Nanobody edits at a strand and helix surface of dihydroneopterin aldolase

A glutamate on a β-strand marks the site considered here on dihydroneopterin aldolase from an unclassified member of the Methanosarcinaceae. A histidine lies on a nearby strand, and helices border the site. The binder was a 118-residue nanobody. All structures were predicted, and every effect on binding reflects a model's assessment of the interface, with nothing measured.

Target sequence, possibly a single domain: MSPESLSDRDRALFEAGIKLGTLYHQFVGTPVNLKTAAAVETAMAQSISVQPFAESVSVHLDRDMIGNELDRTFGYTEVKGKMITAELKIRVGKCTVTAALALDGAMDYPLMKIIDISEE

Starting nanobody: QVQLVESGGGLVRPGGSLRLSCAASGSSFSTLLMGWYRQAPGKQRELVARIFPGGLATYADSVKGRFTISRDNAKNAVYLQMNSLKPEDTAVYYCNAEPVSGDDLDYWGQGTQVTVSS

Structure prediction before any mutation:
């Protein structure tokens, strides 16, 4: 199967994976504190939302984890994977994929997964 | 302005179930990050469950497997189904709405009392 024959579903799944990976790896390490967390959430969401196929992007940073990890001298920490919860809707043609990044409690791991695929 | 009104609280025996409802009015509900928080006497308010605009739900460890958060964007409503209730779940439960992005402040309901007692 050539790349030109990929279905809208195949392309939407690929885009969802790339955008979750981008959101994670571009923002882990970003300085953050309780005052700036909302602005960082907005930047994360908007940086993905401006890209092709992104229908919606929602991001939440865990304030308890941020607060508990603030440097005592400088009053900030860095965004870490376990702090991030994100929901992406990716649309290619008639296919919409909903993908998520969230801390999986059993694995203690910021897990990326597909949570819904809808075709019109 | 978003206004939130909780209902469905009450007294229930351990092991019982309750369903909380939160009716939202005002701005666009479908873009809001919705949640349930609770506060027991003498304790800090704590997150119970959160639900994203598209339905992604997250839960506090203490309620996983027993509580289910859901939303109905057509009715501008959020629900918390609470099963297998324990005395430790006794608290005032608050509906919360926060903008997914931006600097806007959260919106809070007035709360509904849940009491789990034999």

Numbering is sequential along each chain and follows no antibody scheme. At the start, CDR2 provided most of the interface. Binder Gly54, Gly55 and Leu56 made backbone hydrogen bonds to target Glu87, and Leu56 also lay against target Glu87, Ala100 and Ile115. Binder Phe52 covered target Ser58, His60, Thr85 and Glu87. Binder Leu33 in CDR1 and Arg50 in CDR2 met target His60, Arg50 with a hydrogen bond, while Val100 in CDR3 rested on target Ser58. All edits were to the nanobody, and each design was compared with the best one up to that point, called the parent sequence.

Design 1 carried Gly54→Leu in CDR2 and was far inferior by the score. The glycine backbone had been hydrogen-bonded to target Glu87, but with leucine the model could not place the nanobody reliably. No new contacts were available to explain the loss.

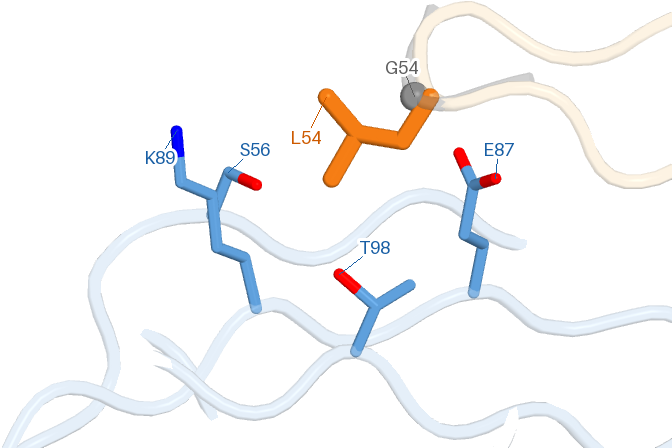
Gly54→Leu near target Ser56, Glu87, Lys89 and Thr98, with the old side chain gray, the new one orange and target residues blue. Only one of the repeated predictions is pictured each time, with dashes for its possible hydrogen bonds; the discussion ignores those that don't recur across predictions.

In design 2, Ser101→Ala in CDR3, the modelled interface deteriorated. Both residues only grazed target Thr42, but binder Phe52 lost its contact with target His60. Removing the hydroxyl may have shifted the loop and, with it, the seating of the nanobody.

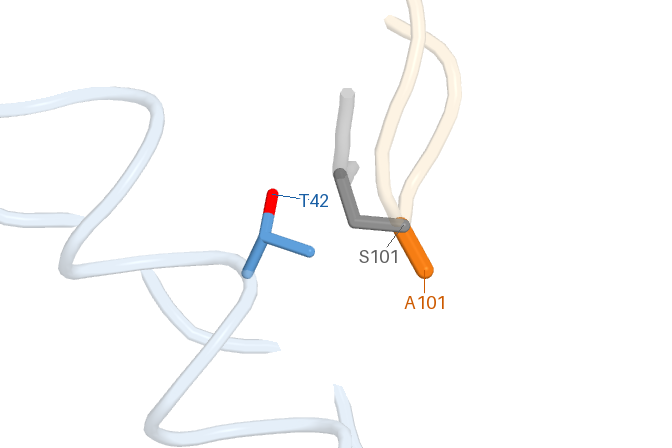
Ser101→Ala beside target Thr42.

Design 3, Gly54→Thr, was markedly inferior by the score. No dependable complex was predicted, so the fate of the backbone bond to target Glu87 was unknown. Glycine adopts backbone angles that are costly for other residues, which may have mattered in this sequence context.

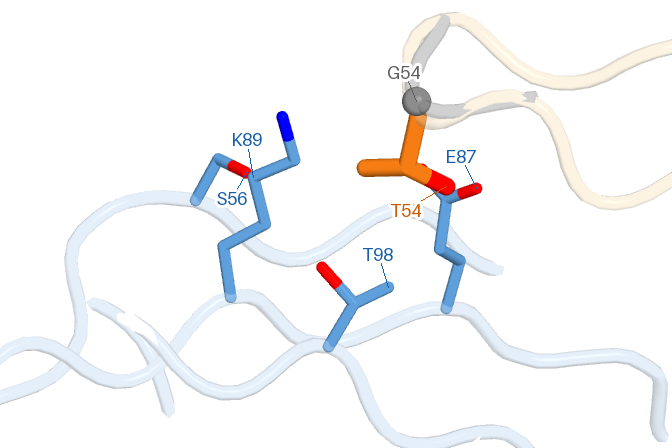
Gly54→Thr overlaid on the parent pose, near target Ser56, Glu87, Lys89 and Thr98.

Design 4 combined Arg50→Thr and Gly55→Tyr in CDR2 with Ser101→Leu in CDR3, and the modelled interface deteriorated sharply. Arg50 had bonded to target His60 and Gly55 to target Glu87, while Ser101 had brushed target Thr42. The new binding orientation was uncertain, and no single edit could be blamed.

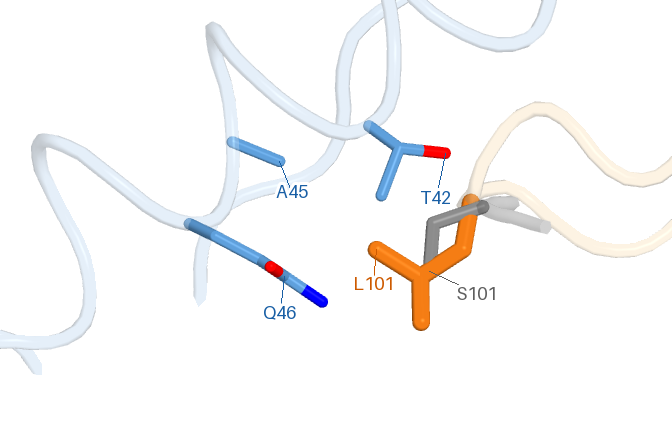
Ser101→Leu overlaid on the parent pose, near target Thr42, Ala45 and Gln46.

Phe52→His and Leu56→Arg in CDR2, with Gly102→Asn in CDR3, made design 5 far inferior by the score. Phe52 and Leu56 had packed against the target strands, and Gly102 had lightly touched target Ala38 and Thr42. The model found no convincing placement, perhaps because polar side chains had replaced the nonpolar cover over the strands.

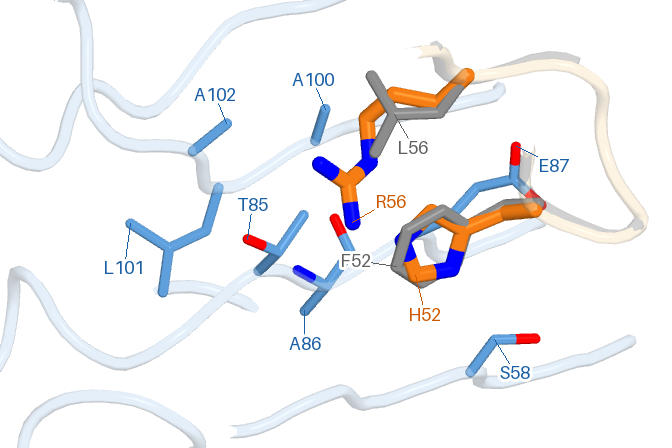
Leu56→Arg and Phe52→His overlaid on the parent pose, near target Ser58, Thr85, Glu87 and Ala100.

Design 6 combined Gly54→Leu in CDR2 with Glu98→Tyr and Asp103→Ser in CDR3, and the modelled interface improved greatly. Leu54 kept the backbone bond to target Glu87 and added packing against target Glu87, Lys89 and Thr98. Where Glu98 had only skimmed target His60, Tyr98 lay against it and hydrogen-bonded to target Glu41 and Arg63. Ser103, like the aspartate, had slight contact with target Ala38. Binder Arg50 stopped packing against target His60, and Leu56 left target Ile115.

Tyrosine plausibly suited this spot because its ring can rest on histidine while its hydroxyl both donates and accepts hydrogen bonds. Leucine, in turn, can cover the aliphatic stems of glutamate and lysine. Yet Gly54→Leu alone had been strongly unfavorable, so its effect evidently depended on the accompanying edits, and the gain belonged to the set. Design 6 became the parent sequence.

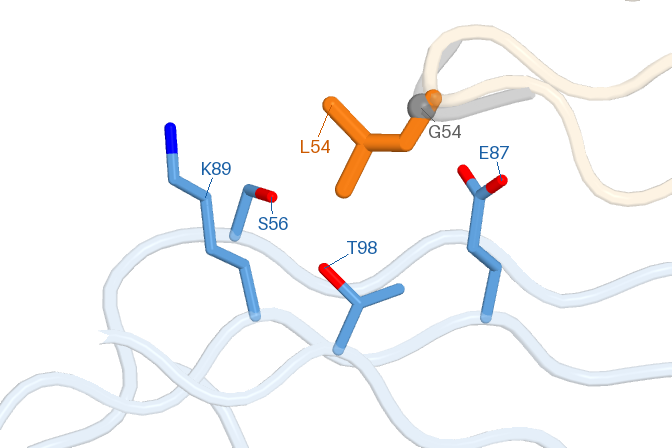
Gly54→Leu among target Ser56, Glu87, Lys89 and Thr98.

Design 7, Gly102→Asn, was inferior by the score. In the new parent sequence, the Gly102 backbone made a hydrogen bond to Thr42 on a target helix. Asparagine kept no persistent contact with the target, suggesting that the loop approached the helix more easily with glycine.

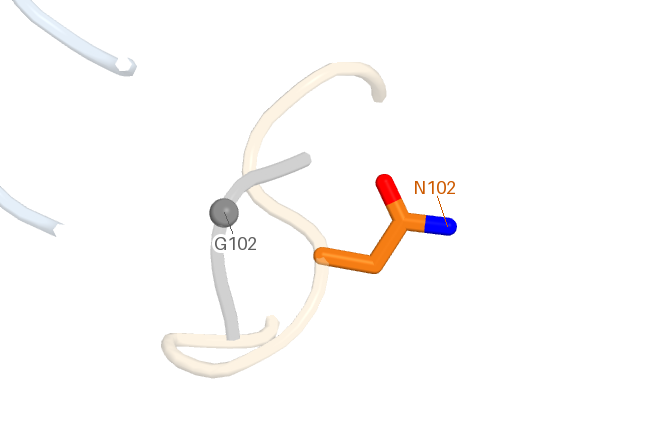
Gly102→Asn with the parent binder overlaid on the new pose, and no target residue near enough to be drawn.

With Val100→Ala in CDR3, design 8, the modelled interface improved substantially. In the parent sequence the valine only brushed target Thr42. Alanine lightly touched target Thr42 and Val59, and binder Arg50 regained its packing against target His60. These small changes did not fully explain the gain, although losing a branched side chain may have let the nanobody settle more closely. The edit was carried forward, making design 8 the parent sequence.

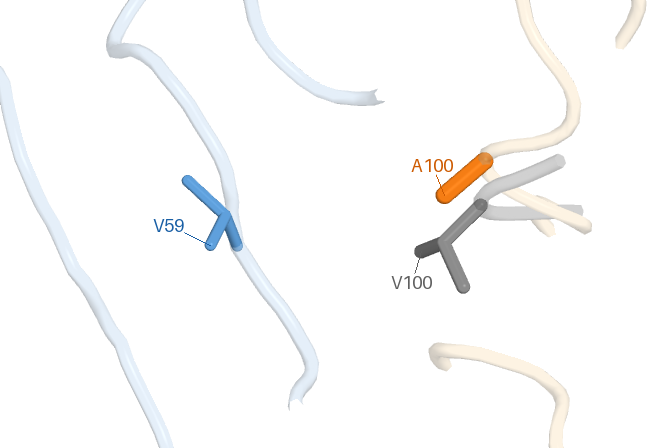
Val100→Ala beside target Val59.

Design 9 carried Thr31→Ser in CDR1, Phe52→Ser in CDR2 and Ser101→Val in CDR3, and was much inferior by the score. Thr31 had made no lasting target contact and Ser101 only a marginal one, whereas Phe52 had spanned target Ser58, His60, Thr85 and Glu87. Loss of the ring was a plausible cause, but the complex was too uncertain to inspect and the edits were not separated.

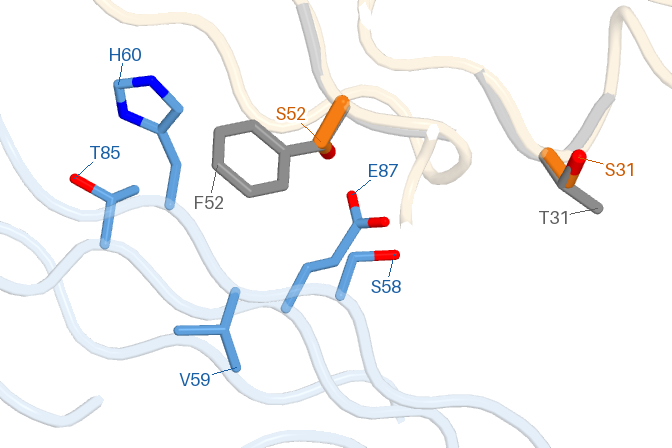
Phe52→Ser and Thr31→Ser overlaid on the parent pose, with target Ser58, Val59, His60, Thr85 and Glu87.

The modelled interface deteriorated with Gly102→Tyr in design 10. Tyrosine retained the backbone bond to target Thr42, packed against target Ala39 and Thr42, and added a hydrogen bond to target Gln46. The richer contacts did not account for the outcome, which may instead have reflected a cost to the loop's conformation.

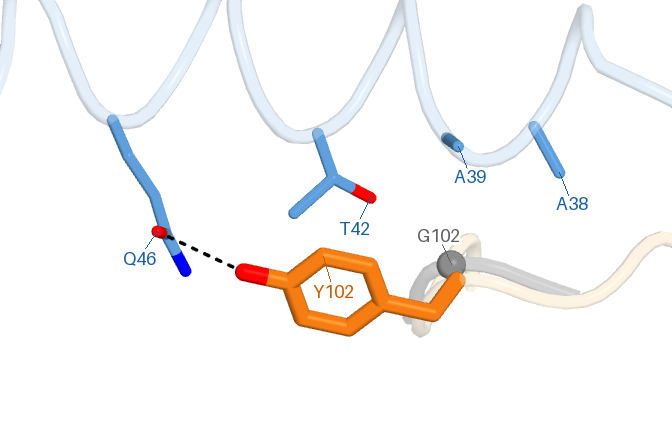
Gly102→Tyr near target Ala38, Ala39, Thr42 and Gln46.

Design 11 tested Phe52→Leu alone and was inferior by the score, by a wide margin. Leucine kept contact with target Thr85 and Glu87 and added Ala86, but it no longer reached target Ser58 or His60. Binder Leu56 also came to rest on target Thr85. A nonpolar side chain was apparently not enough, and the broad, flat ring seemed needed to span the neighboring strands.

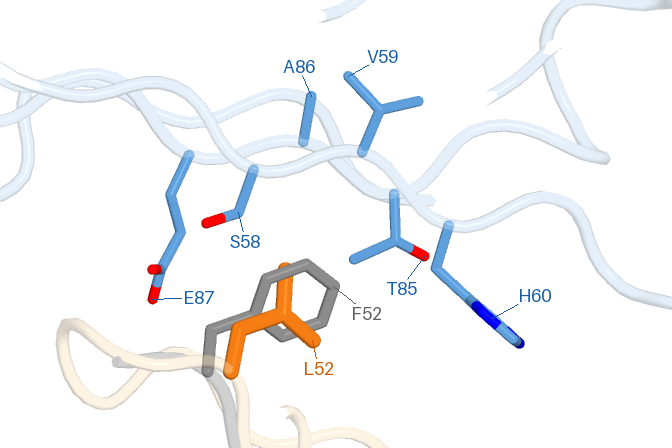
Phe52→Leu near target Ser58, His60, Thr85, Ala86 and Glu87.

In design 12, Leu56→Asp in CDR2 accompanied Ala100→Ser and Asp104→Ser in CDR3, and the modelled interface deteriorated severely. No reliable placement emerged. In the parent sequence, Leu56 lay against target Glu87 and Ala100, binder Ala100 made only light contacts, and Asp104 formed a salt bridge with target Arg63. The edits removed that bridging charge and probably put a carboxylate near target Glu87, either of which could have been costly.

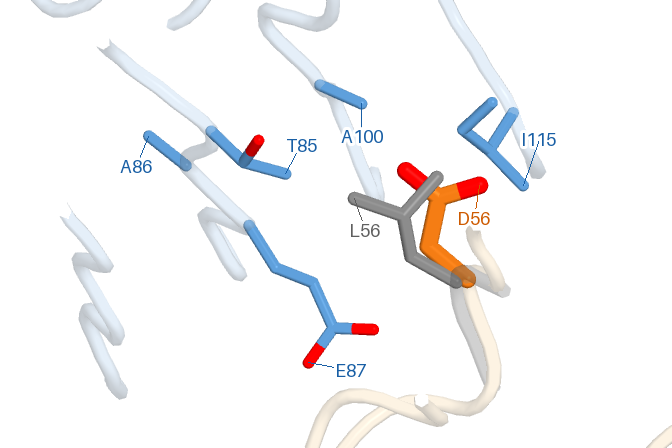
Leu56→Asp overlaid on the parent pose, near target Thr85, Glu87, Ala100 and Ile115.

Design 13 altered CDR2 with Pro53→Asn, Leu54→Lys and Leu56→Phe, and was far inferior by the score. Pro53 had only grazed target Ser58 and Glu87, while both leucines had bonded to and packed around that glutamate. The model could not settle on an orientation. Possible reasons included a looser loop without proline, repulsion between Lys54 and target Lys89, and crowding by Phe56.

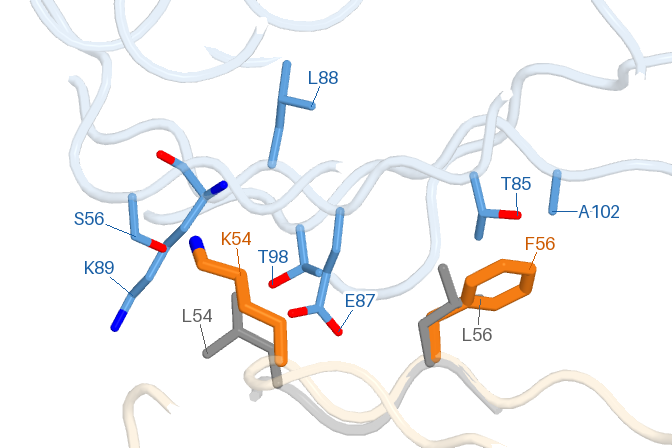
Leu56→Phe and Leu54→Lys overlaid on the parent pose, near target Thr85, Glu87, Lys89 and Thr98.

Gly102→Leu, in design 14, caused a large deterioration of the modelled interface. Leucine packed against target Ala38 and Ala39, but the backbone bond to target Thr42 disappeared, as did the salt bridge between binder Asp104 and target Arg63. Together with the asparagine and tyrosine results, this suggested that the loop was best shaped with no side chain here, even when one could find contacts.

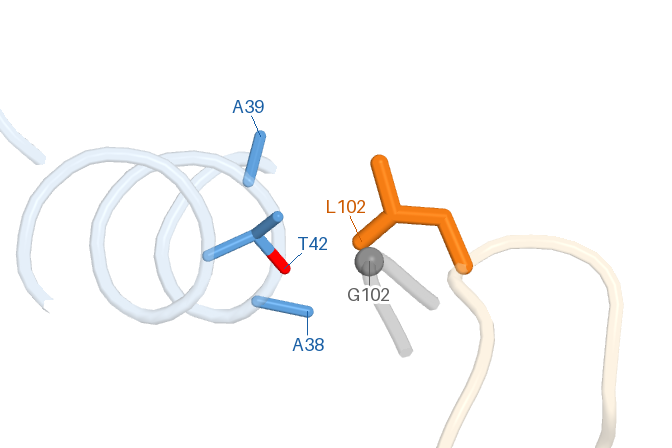
Gly102→Leu near target Ala38, Ala39 and Thr42.

Design 15, with Arg50→Thr alone, was strongly inferior by the score. Arginine had lain against target His60, and threonine made no sustained contact with the target. The shorter side chain presumably could not reach the histidine.

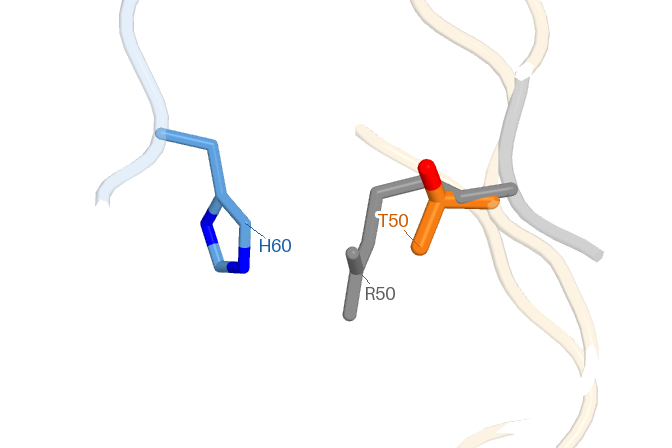
Arg50→Thr with target His60.

Design 16 joined Leu54→Phe in CDR2 to Gly102→Arg and Asp104→Glu in CDR3, and the modelled interface deteriorated greatly. Phe54 kept the backbone bond and the packing against target Glu87 and Lys89, but exchanged target Thr98 for Ser56. Neither Arg102 nor Glu104 engaged the target steadily, so the links to target Thr42 and Arg63 were lost. Keeping a negative charge at 104 did not preserve the salt bridge, although the edit at 102 may have displaced it, as in design 14.

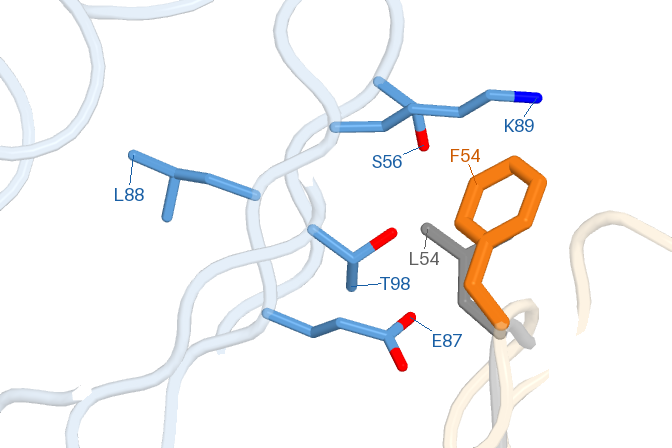
Leu54→Phe near target Ser56, Glu87, Lys89 and Thr98.

Design 17, comprising Leu54→Gly, Tyr98→Arg and Ser103→Asp, was far inferior by the score. Gly54 retained the backbone bond to target Glu87 but gave up the leucine's packing, and Asp103 lost the faint contact with target Ala38. Binder Leu56 regained target Ile115. Arg98 lacked the tyrosine's contacts with target Glu41, His60 and Arg63, and brought a positive charge close to Arg63. Repulsion and lost packing may both have contributed.

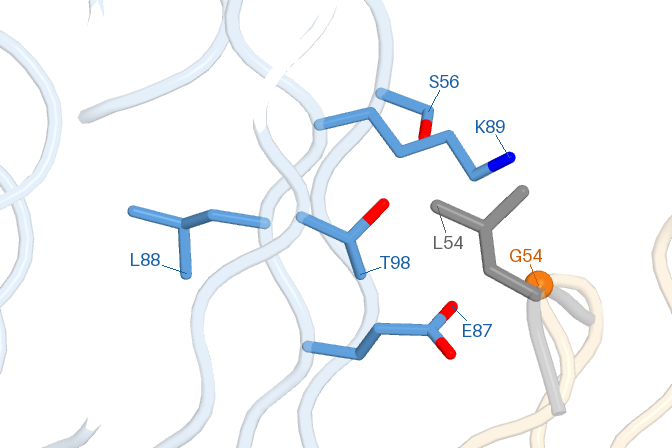
Leu54→Gly near target Ser56, Glu87, Lys89 and Thr98.

With Phe52→Leu, Tyr98→Lys and Ser103→Arg in design 18, the modelled interface deteriorated steeply. No trustworthy complex was obtained. Both aromatic rings that had met target His60 were gone, and Phe52→Leu had already been costly alone. Lys98 might also have been repelled by target Arg63, while the effect of replacing Ser103, only marginally in contact with target Ala38, was unresolved.

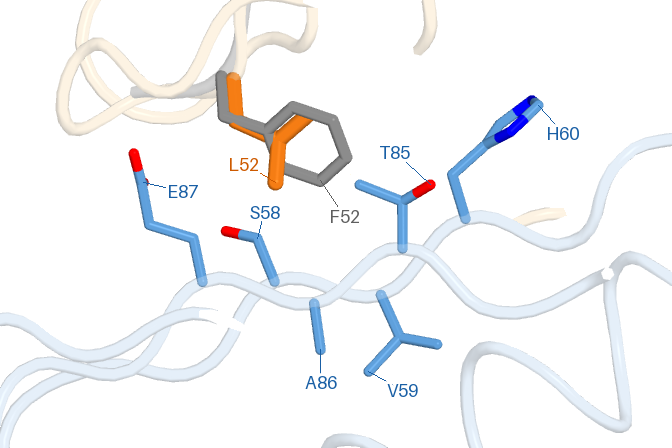
Phe52→Leu overlaid on the parent pose, near target Ser58, His60, Thr85 and Glu87.

Design 19 carried Leu33→Ser in CDR1 with Phe52→Tyr and Leu56→Arg in CDR2, and was much inferior by the score. Leu33 and Phe52 had packed against target His60, and Leu56 against target Glu87 and Ala100. Each edit added polarity at a packing position, which may explain why the model could not position the nanobody with confidence. Whether tyrosine alone would be tolerated at 52 remained open.

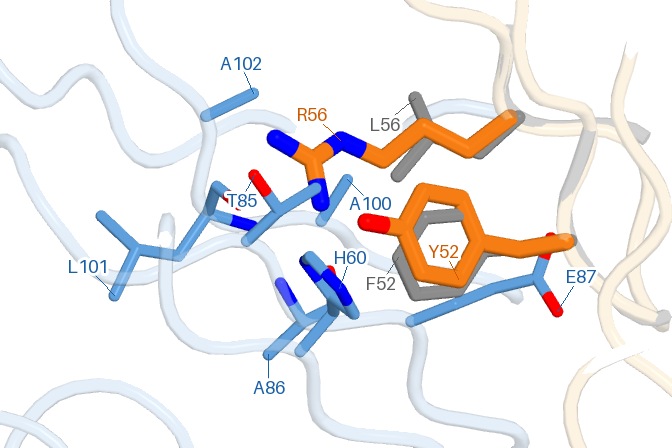
Phe52→Tyr and Leu56→Arg overlaid on the parent pose, near target His60, Thr85, Glu87 and Ala100.

Design 8 was the best overall, carrying Gly54→Leu, Glu98→Tyr, Val100→Ala and Asp103→Ser. Its interface was predicted with confidence and was far superior by the score to that of the starting nanobody.

Final sequence: QVQLVESGGGLVRPGGSLRLSCAASGSSFSTLLMGWYRQAPGKQRELVARIFPLGLATYADSVKGRFTISRDNAKNAVYLQMNSLKPEDTAVYYCNAYPASGSDLDYWGQGTQVTVSS

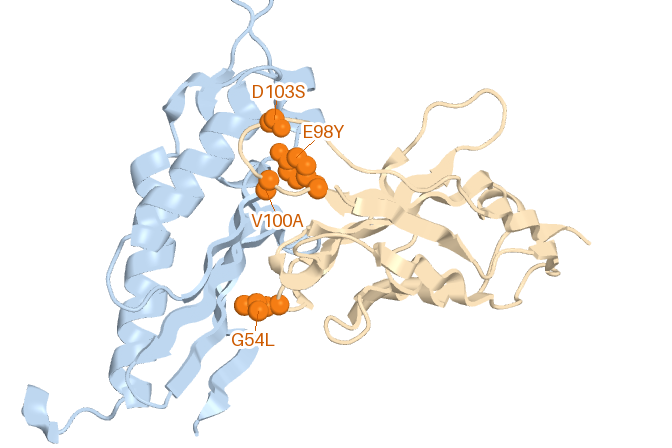
The whole final complex, with the target pale blue, the binder pale orange and side chains that differ from the start shown as orange spheres.

On the target's strands, the predictions favored a binder that held Glu87 through the backbone of Leu54, Gly55 and Leu56, with the leucines supplying nonpolar cover. Leu54 was favored only alongside Tyr98 and Ser103. Target His60 was best surrounded by binder Leu33, the long side chain of Arg50 and the rings of Phe52 and Tyr98, with single edits directly supporting Arg50 and Phe52. Toward the helices, the preferred CDR3 offered Tyr98 to target Glu41 and Arg63, Asp104 to target Arg63, and the Gly102 backbone to target Thr42, with a small alanine at binder position 100 and serine retained at 101.

The predictions argued against shortening Arg50, replacing the ring at 52 with leucine, or adding a side chain at 102, even one that made more contacts. Charged residues at 56 and positive charge at 98 also appeared unfavorable, although they were tested only in combination with other edits.